# Antibody loop chemistry against an archaeal 4Fe-4S domain protein

The site posed a mixed chemical problem: an antibody had to cover nonpolar side chains on helices while also accommodating loops rich in polar and charged groups. The target was a 4Fe-4S domain-containing protein from a Candidatus Bathyarchaeota archaeon, and the binder was an antibody Fv. All structures and outcomes described here were predicted by a model, and none was measured.

Target sequence: MSGSVEGFRVEISRGRCLKDPTKVMIEAFYPEGFGDSVEMLALILPPLKARYSRQNRCTTIINEGRLIGVYSDGRILFCAKDMDEIRSILKYVRNLLEEASRLVREKGPPRVEDVEAYGRISVFKLYDYLPKTNCGLCGYSTCIAFATKVLQGEAKLKDCSLLSIYEWKHLVIKLEKDFNTTILKSLGWFA

Starting Fv: VH: EVQLVESGGGLVQPGGSLRLSCSASGFILYYNGIHWVRQVPGKGLVWISFTLAVPDKTAYADSVRGRFIISRDNAKNTLYLEMNNLRGEDTAVYYCARMEDGRSDWGQGTLVTVSS VL: DIQLTQSPDSLAVSLGERATINCKSSQSLALEEVGVNFLNWYQQRPGQPPRLLIHWASYRASGVPDRFSGSGFGTDFTLTITSLQAEDVAIYYCQQSKKPSKTFGQGTKLEIK

This is the structural model for those sequences.
Amino acid sequence: MSGSVEGFRVEISRGRCLKDPTKVMIEAFYPEGFGDSVEMLALILPPLKARYSRQNRCTTIINEGRLIGVYSDGRILFCAKDMDEIRSILKYVRNLLEEASRLVREKGPPRVEDVEAYGRISVFKLYDYLPKTNCGLCGYSTCIAFATKVLQGEAKLKDCSLLSIYEWKHLVIKLEKDFNTTILKSLGWFA
Amino acid sequence: EVQLVESGGGLVQPGGSLRLSCSASGFILYYNGIHWVRQVPGKGLVWISFTLAVPDKTAYADSVRGRFIISRDNAKNTLYLEMNNLRGEDTAVYYCARMEDGRSDWGQGTLVTVSS
Amino acid sequence: DIQLTQSPDSLAVSLGERATINCKSSQSLALEEVGVNFLNWYQQRPGQPPRLLIHWASYRASGVPDRFSGSGFGTDFTLTITSLQAEDVAIYYCQQSKKPSKTFGQGTKLEIK
């Protein structure tokens, strides 16, 4: 079965998904491809929710427990149970690709090395930029838990209110030196 | 070098009051979370309070809430524990401590004895 | 409110031998995403303040000898002291660091047999 959904050509696979047999594999396709927007997609999402593969030229996204493969050639692969889920996933991915494409036009394509390094950023590396007071103001009892949630996209880095205080300005200077503004935005540094 | 020094312990009658001090050197007390922990002689360690000035957050164990009050003198880099309506079960060595990931700094403790 | 129960309450071990102390938490102390457990071990020698030995269940604090090791996950934790030395005579406490109210276990007294 094929048709147009959210601007993509959609094909429903005959086979069931290995991890959830109640769902079928969906292939959505955009003929012009996504090009460098695929790499940018990995930078605008939290590092634990997206990973770019240079070999496959694909960003794999985790969204609400779903794996979504977005390929530079224009393919989007995912599992879905019905048309409502297909539409929901494709709307989500289309909105992300529109933002990624805009950033590529404004800032140029990202360096693949930076994309790969961002995807591998450890919780301990982000933790090193935090005050380590374990004060709980961000809503998490420990700074290491907060760092984990930031990398998962469940918390924003600016929620550490101590980083706005002069005593910890040296951490902010280091943070802004070590990460570009696209990465800092995806970590929730800017409002 | 980080140091914490408790002082102000002594003998006090039940119902009385006493103020303990925790003086810090080697770090700024105002920006650090400080805990009070007590230990009845021959018994285990018992957490009693936590305070952080920025932002202002203070918590007390149920056994001392309403009777113990934390205050600060930032110019002297000193924290105070005002203990009111003291009871026999408050007899203990009182420690102040900074508890960070992978590091803790403790004073030597100050003995409070509540006895008639 | 997190309760910590240590076992045994006391033990006597010969010099050079192995001591094992257990701590059980009423709630999971794991941050599973990272593999960190918010469980610390303290040593308190007679007449001294507590000294941090192990943080996050298995990470030795600076200056702590290799004969001290920690293990465990979730609710069950173990402190192991190999090749026991005379200076290891102390009371050992586990402590949770998941919550700001830093609950301690009741302590385990270690003596030379």
């Amino acid at each position: 079965m094929s048709g147009s959904v959210e601007g993509f050509r959609v094909e429903i696979s005959r086979g069931r998904c290995l991890k959830d047999p109640t769902k079928v594999m969906i292939e959505a396709f955009y003929p012009e491809g996504f090009g460098d927007s695929v790499e940018m997609l990995a930078l605008i999402l939290p590092p634990l929710k997206a990973r770019y593969s240079r070999q496959n030229r694909c960003t794999t996204i985790i969204n609400e427990g779903r794996l979504i493969g977005v390929y530079s050639d224009g393919r989007i692969l995912f599992c879905a149970k019905d048309m409502d889920e297909i539409r929901s996933i494709l709307k989500y991915v289309r909105n992300l690709l529109e933002e990624a494409s805009r950033l590529v036009r404004e800032k140029g394509p990202p360096r693949v090395e930076d994309v790969e390094a961002y995807g591998r950023i450890s919780v301990f590396k982000l933790y090193d930029y935090l005050p380590k007071t374990n004060c709980g103001l961000c809503g998490y009892s420990t700074c290491i838990a907060f760092a984990t949630k930031v990398l998962q996209g469940e918390a924003k880095l600016k929620d550490c209110s101590l980083l706005s205080i002069y005593e910890w300005k040296h951490l902010v200077i280091k943070l802004e030196k070590d990460f570009n503004t696209t990465i800092l935005k995806s970590l929730g540094w800017f409002a | 070098e980080v140091q914490l020094v408790e002082s102000g312990g002594g003998l006090v009658q039940p119902g009385g009051s006493l103020r303990l001090s925790c003086s810090a050197s080697g770090f700024i007390l105002y920006y650090n979370g400080i805990h009070w922990v007590r230990q009845v002689p021959g018994k285990g360690l018992v957490w009693i309070s936590f305070t952080l000035a920025v932002p202002d957050k203070t918590a007390y164990a149920d056994s001392v809430r309403g009777r113990f009050i934390i205050s600060r003198d930032n110019a002297k880099n000193t924290l105070y524990l005002e203990m009111n309506n003291l009871r026999g079960e408050d007899t203990a060595v009182y420690y102040c401590a900074r508890m960070e990931d992978g590091r803790s700094d403790w004073g030597q403790g100050t003995l409070v004895t509540v006895s008639s | 409110d997190i309760q910590l129960t240590q076992s045994p309450d006391s033990l006597a071990v010969s010099l050079g031998e192995r001591a094992t102390i257990n701590c059980k938490s009423s709630q999971s102390l794991a941050l599973e995403e990272v593999g960190v457990n918010f469980l610390n071990w303290y040593q308190q020698r007679p007449g001294q303040p507590p000294r941090l030995l192990i943080h996050w269940a298995s990470y030795r604090a600076s200056g702590v000898p290799d004969r001290f090791s920690g293990s465990g996950f979730g609710t069950d934790f173990t402190l192991t002291i190999t090749s026991l030395q005379a200076e290891d005579v102390a009371i050992y406490y586990c402590q949770q660091s998941k919550k700001p109210s830093k609950t301690f276990g009741q302590g385990t007294k270690l003596e030379i047999k």

Residues were numbered sequentially along each chain, not by an antibody convention. At the start, light L31, V34, V36, F38 and W56 covered a largely helical target surface that included F124, Y127 and I144. Heavy Y31, L52 and P55 met the target's loops, and heavy D101 hydrogen-bonded to target Y127 and N134. Each variant was built on, and compared with, the incumbent, meaning the best design up to that point.

## Light CDR1 and heavy CDR3

Predicted affinity for the target decreased following light F38I. The phenylalanine had rested against target T142 and I144, whereas the isoleucine variant could not be placed on the target with confidence. Isoleucine is hydrophobic but shorter and branched near the backbone, so it may have been unable to replace the ring's broad, flat surface. The swap was dropped.

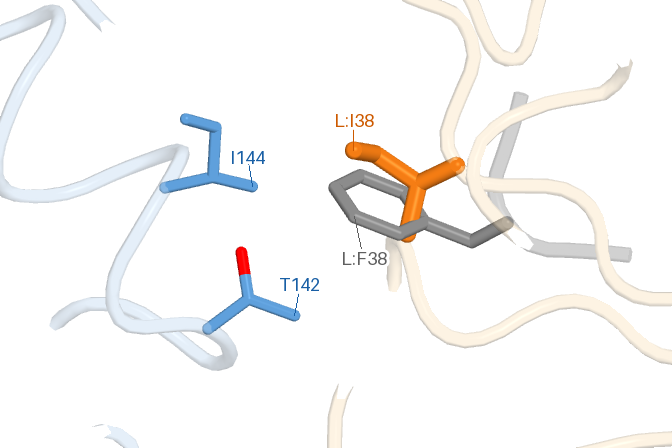
Light F38I is shown beside target T142 and I144, with the old side chain in gray, the new one in orange and target residues in blue. The close-ups each come from a single predicted structure, whose polar contacts are dashed; a bond that most other predictions lack is treated as absent in the text.

Introducing heavy D101M and light F38L together sharply decreased predicted affinity. No reliable binding geometry emerged. Methionine could not reproduce the aspartate's hydrogen bonds to target Y127 and N134, and leucine replaced the ring that had covered target T142 and I144. Either loss could have mattered, and neither swap was kept.

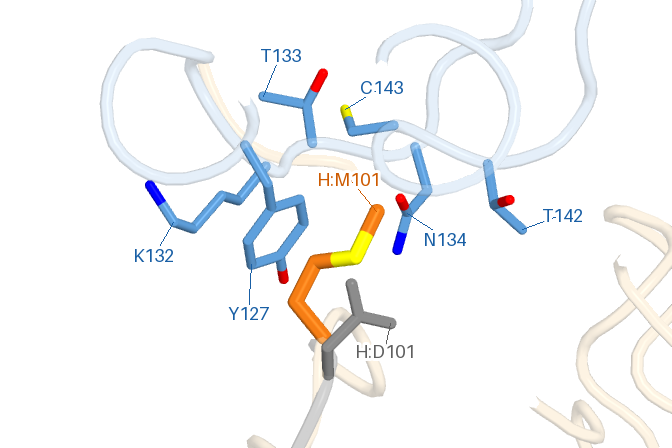
Heavy D101M is shown with the variant laid onto the earlier design's pose, near target Y127, K132, T133 and N134.

## Heavy CDR1 and CDR3

In terms of modelled binding, heavy Y31D was neither a clear gain nor a clear loss. The tyrosine had lain against target I165 and E167, while the aspartate reached only E167. Other heavy residues picked up contacts, however: Y30 with target E167, V54 with target I165 and P55 with target L162. These may have compensated for the smaller side chain. The incumbent kept Y31.

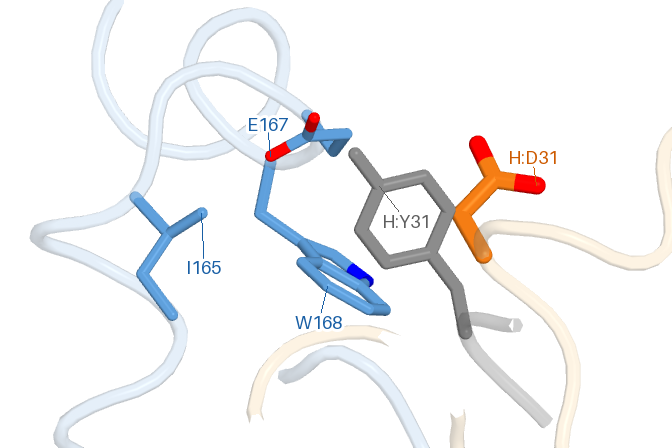
Heavy Y31D is shown with target I165, E167 and W168.

With heavy D101Y, the predicted interaction was severely undermined. The aspartate had packed against target Y127 and hydrogen-bonded to both it and target N134; with tyrosine, the model found no convincing pose. Because this swap stood alone, it showed that position 101 was sensitive in its own right. A long ring with a neutral hydroxyl was probably a poor substitute for a compact carboxylate, and D101 stayed.

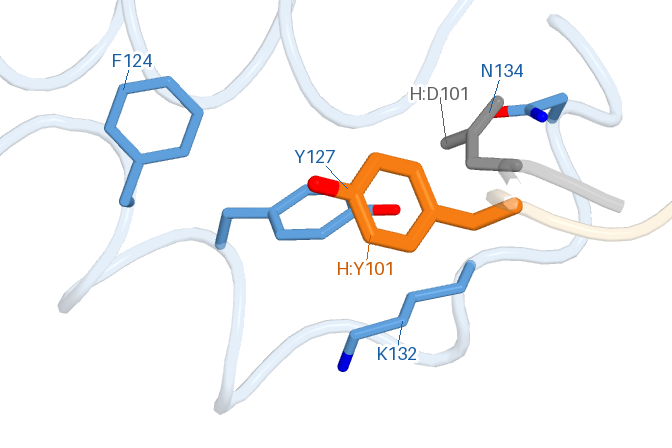
Heavy D101Y is shown with the variant laid onto the earlier design's pose, near target F124, Y127, K132 and N134.

The heavy N32Y variant was expected to bind more tightly than the incumbent. The asparagine had made no lasting contact, whereas the tyrosine lay against target T133 and W168 and hydrogen-bonded to target E167. Tyrosine plausibly suited this mixed surface because it offered both a ring for the tryptophan and a hydroxyl for the glutamate. This variant became the incumbent.

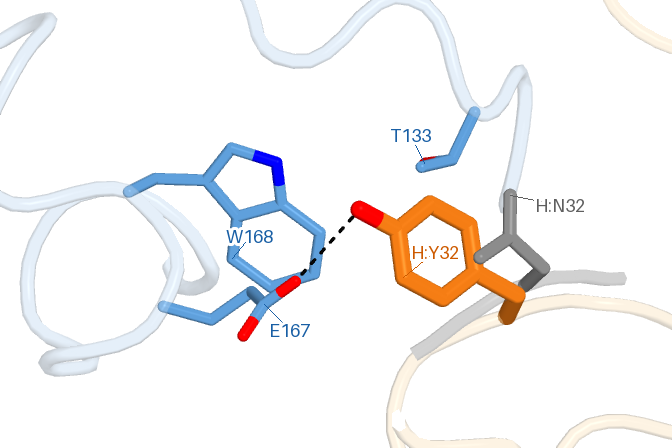
Heavy N32Y is shown with target T133, E167 and W168.

In the presence of heavy E100M, computed binding appeared essentially unaffected. The glutamate had only grazed target K132, and the methionine only grazed target P131 and K132. With so little contact, the loss of charge apparently mattered little, in contrast to the change at neighbouring heavy D101. The swap was not adopted at this stage.

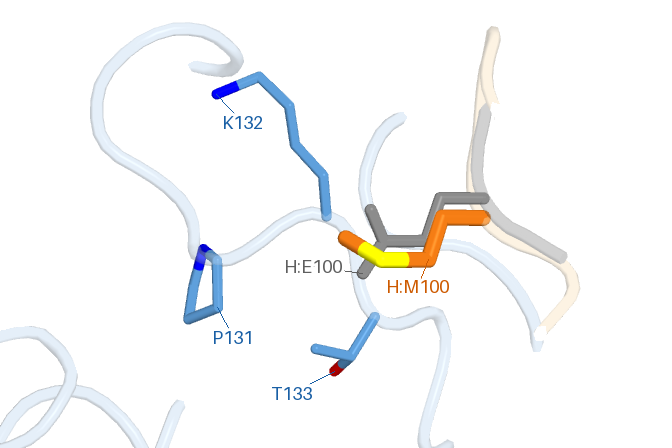
Heavy E100M is shown with target P131, K132 and T133.

Predicted affinity fell steeply following heavy D101P and light K98D. The variant had no dependable pose. Proline removed the carboxylate that bonded to target Y127 and N134, and may also have constrained the loop. Light K98 had only brushed target S141 and T142 in the incumbent, which made position 101 the likelier cause, although the charge reversal could have contributed. Both swaps were discarded.

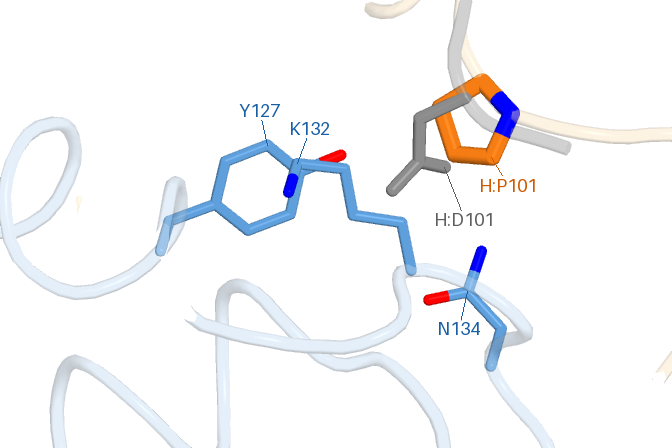
Heavy D101P is shown with the variant laid onto the earlier design's pose, near target Y127, K132 and N134.

## Heavy CDR2 and the surrounding loops

Introducing heavy P55F, heavy E100M and light Y59R increased predicted affinity. Where the proline had touched only target L137, the phenylalanine also reached target S161, L162 and I165. Heavy M100 remained peripheral, and light R59, like the tyrosine before it, scarcely met target F124. Heavy D101 also gained a hydrogen bond between its backbone and that of target K132.

Wider coverage of a mostly nonpolar patch by heavy F55 was a plausible explanation, especially as E100M alone had made little difference. The phenylalanine was never tested alone, however, so the gain belonged to the combination. All three swaps entered the incumbent.

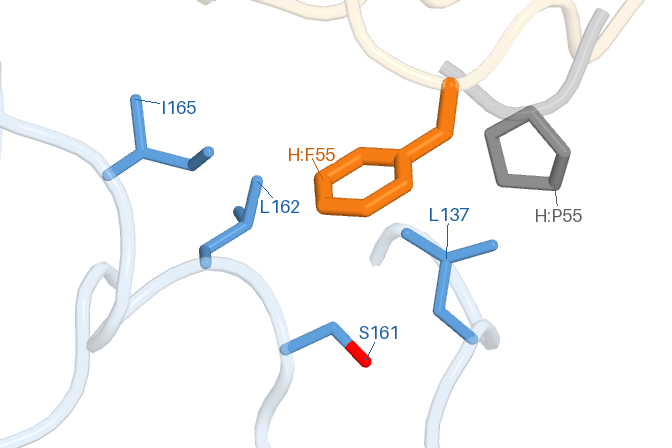
Heavy P55F is shown with target L137, S161, L162 and I165.

In terms of modelled binding, the combination of heavy Y31N, F55Y and D101W was a large step backward. The model could not settle on a pose. The swaps removed a ring from target I165 and E167, added a hydroxyl at the patch around target L137, and replaced the hydrogen-bonding aspartate with a bulky indole. The last echoed the result with D101Y, so the outcome said little about the other two. None was retained.

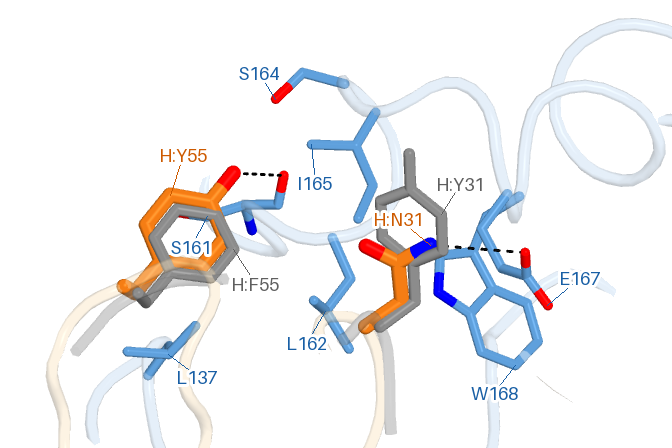
Heavy F55Y and Y31N are shown with target L137, S161, L162, I165, E167 and W168.

With heavy G33M and light K98A, the predicted interaction was reinforced. The glycine had made no persistent contact, while the methionine packed against target C135. Light position 98 stayed in marginal contact with target S141 and T142. A flexible, nonpolar side chain may have filled unused space beside the cysteine, but a benefit from removing the lysine could not be excluded. Both swaps were carried forward.

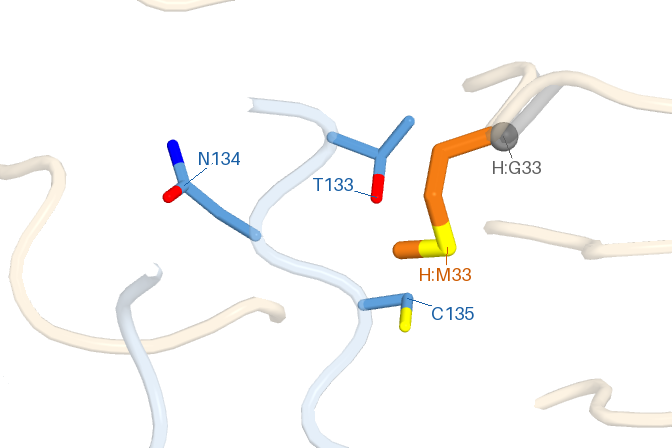
Heavy G33M is shown with target T133, N134 and C135.

The variant carrying heavy F55E and light E33Y was expected to bind less tightly than the incumbent. At heavy position 55, glutamate kept the contact with target L137 but lost S161, L162 and I165. At light position 33, tyrosine kept target T148 and added target L48 and V123. Exchanging a ring for a charge on a nonpolar patch probably outweighed those additions, although the effects were not separated. The incumbent stood.

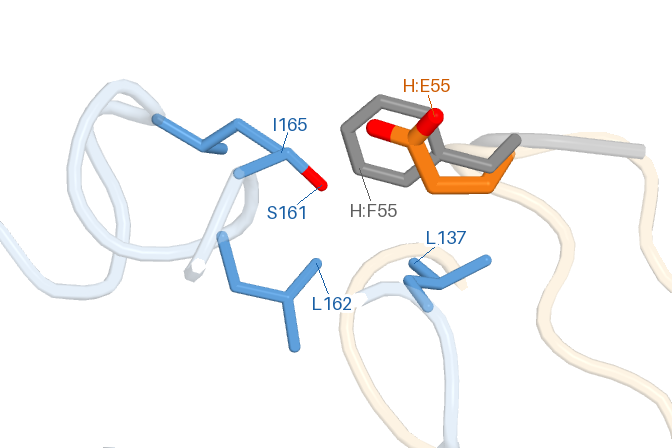
Heavy F55E is shown with target L137, S161, L162 and I165.

## The light-chain face and heavy CDR2

In the presence of light L31G, E33K and P100G, computed binding appeared diminished. Glycine at light position 31 gave up the leucine's packing on target I144 and A145. The lysine only skimmed target T148 and Q152, where the glutamate had rested on T148, and light position 100 lost its faint contact with target N134 and S141. Light R59 settled against target F124, evidently without making up the difference. Lost packing and more flexible loops were both possible causes, and the set was rejected.

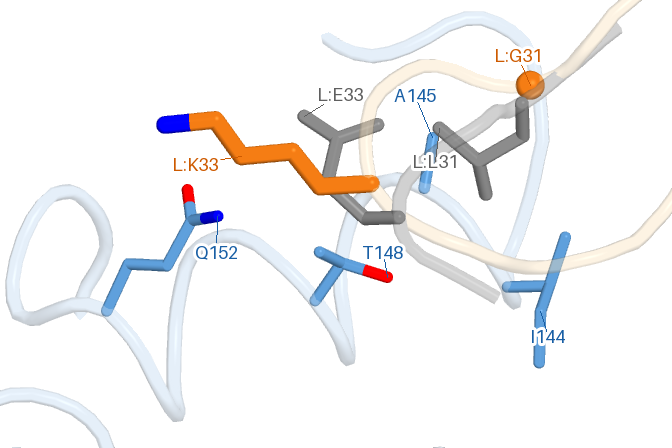
Light E33K and L31G are shown with target I144, A145, T148 and Q152.

Predicted affinity decreased following light F38V. The valine hardly reached target T142 and lost I144, and light L31 lost its contact with I144 as well. Light A98 gained a backbone hydrogen bond to target S141, but this did not rescue the variant. As with F38I, a smaller branched residue seemed unable to stand in for the ring, which may also have supported neighbouring packing. F38 remained.

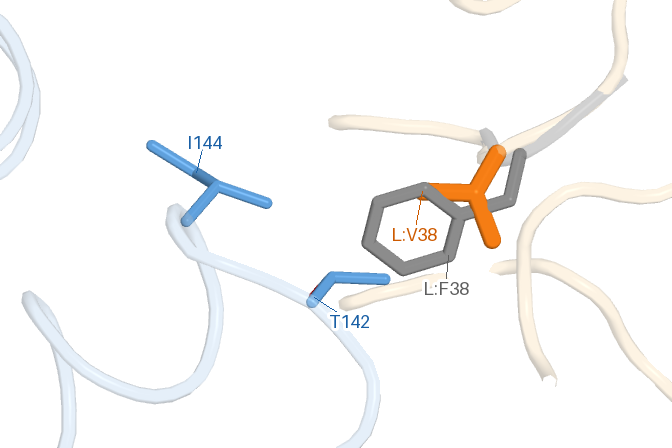
Light F38V is shown with target T142 and I144.

Introducing heavy A53V and K57R left predicted affinity about the same. Neither residue at position 53 engaged the target consistently. The arginine did what the lysine had done, hydrogen-bonding to the backbone of target C135 and packing on target L137, as might be expected of another long, positive side chain. Heavy M33 gained contact with target T133, while heavy L52 lost target L137. The incumbent was kept.

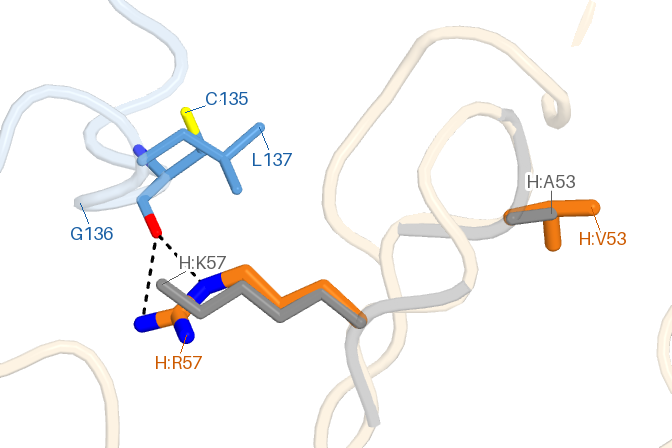
Heavy K57R and A53V are shown with target C135, G136 and L137.

## The whole interface

The best design overall carried heavy N32Y, G33M, P55F and E100M, with light Y59R and K98A. It was predicted to bind far better than the starting Fv, and its interface was modelled with confidence.

Final Fv: VH: EVQLVESGGGLVQPGGSLRLSCSASGFILYYYMIHWVRQVPGKGLVWISFTLAVFDKTAYADSVRGRFIISRDNAKNTLYLEMNNLRGEDTAVYYCARMMDGRSDWGQGTLVTVSS VL: DIQLTQSPDSLAVSLGERATINCKSSQSLALEEVGVNFLNWYQQRPGQPPRLLIHWASRRASGVPDRFSGSGFGTDFTLTITSLQAEDVAIYYCQQSAKPSKTFGQGTKLEIK

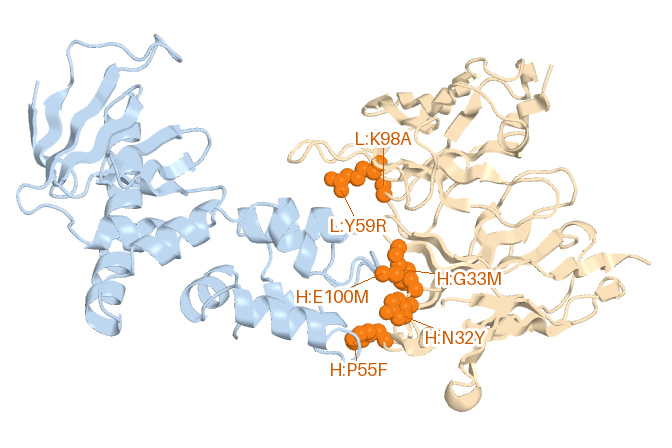
The final complex is shown with the target in pale blue, the binder in pale orange and the side chains that differ from the start as orange spheres.

## What the target asked of a binder

The predictions favored a compact hydrogen-bond acceptor, aspartate, at heavy position 101, facing target Y127 and N134. On the helical surface they favored the ring of light F38 against target T142 and I144 and, less directly, light L31 against target I144 and A145. Light V34, V36 and W56 covered target F124 but were never varied.

Along the target's loops, the favored designs had tyrosine at heavy 32 for target E167 and W168, phenylalanine at heavy 55 for target L137, L162 and I165, and methionine at heavy 33 for target C135. Only the tyrosine's benefit was isolated. Heavy 57 accepted lysine or arginine beside the backbone of target C135, and heavy 31, 53 and 100 tolerated some change.

The predictions argued against replacing heavy D101 with nonpolar or aromatic residues and against shrinking light F38. More tentatively, they disfavored a negative charge at heavy 55 and glycine at light 31.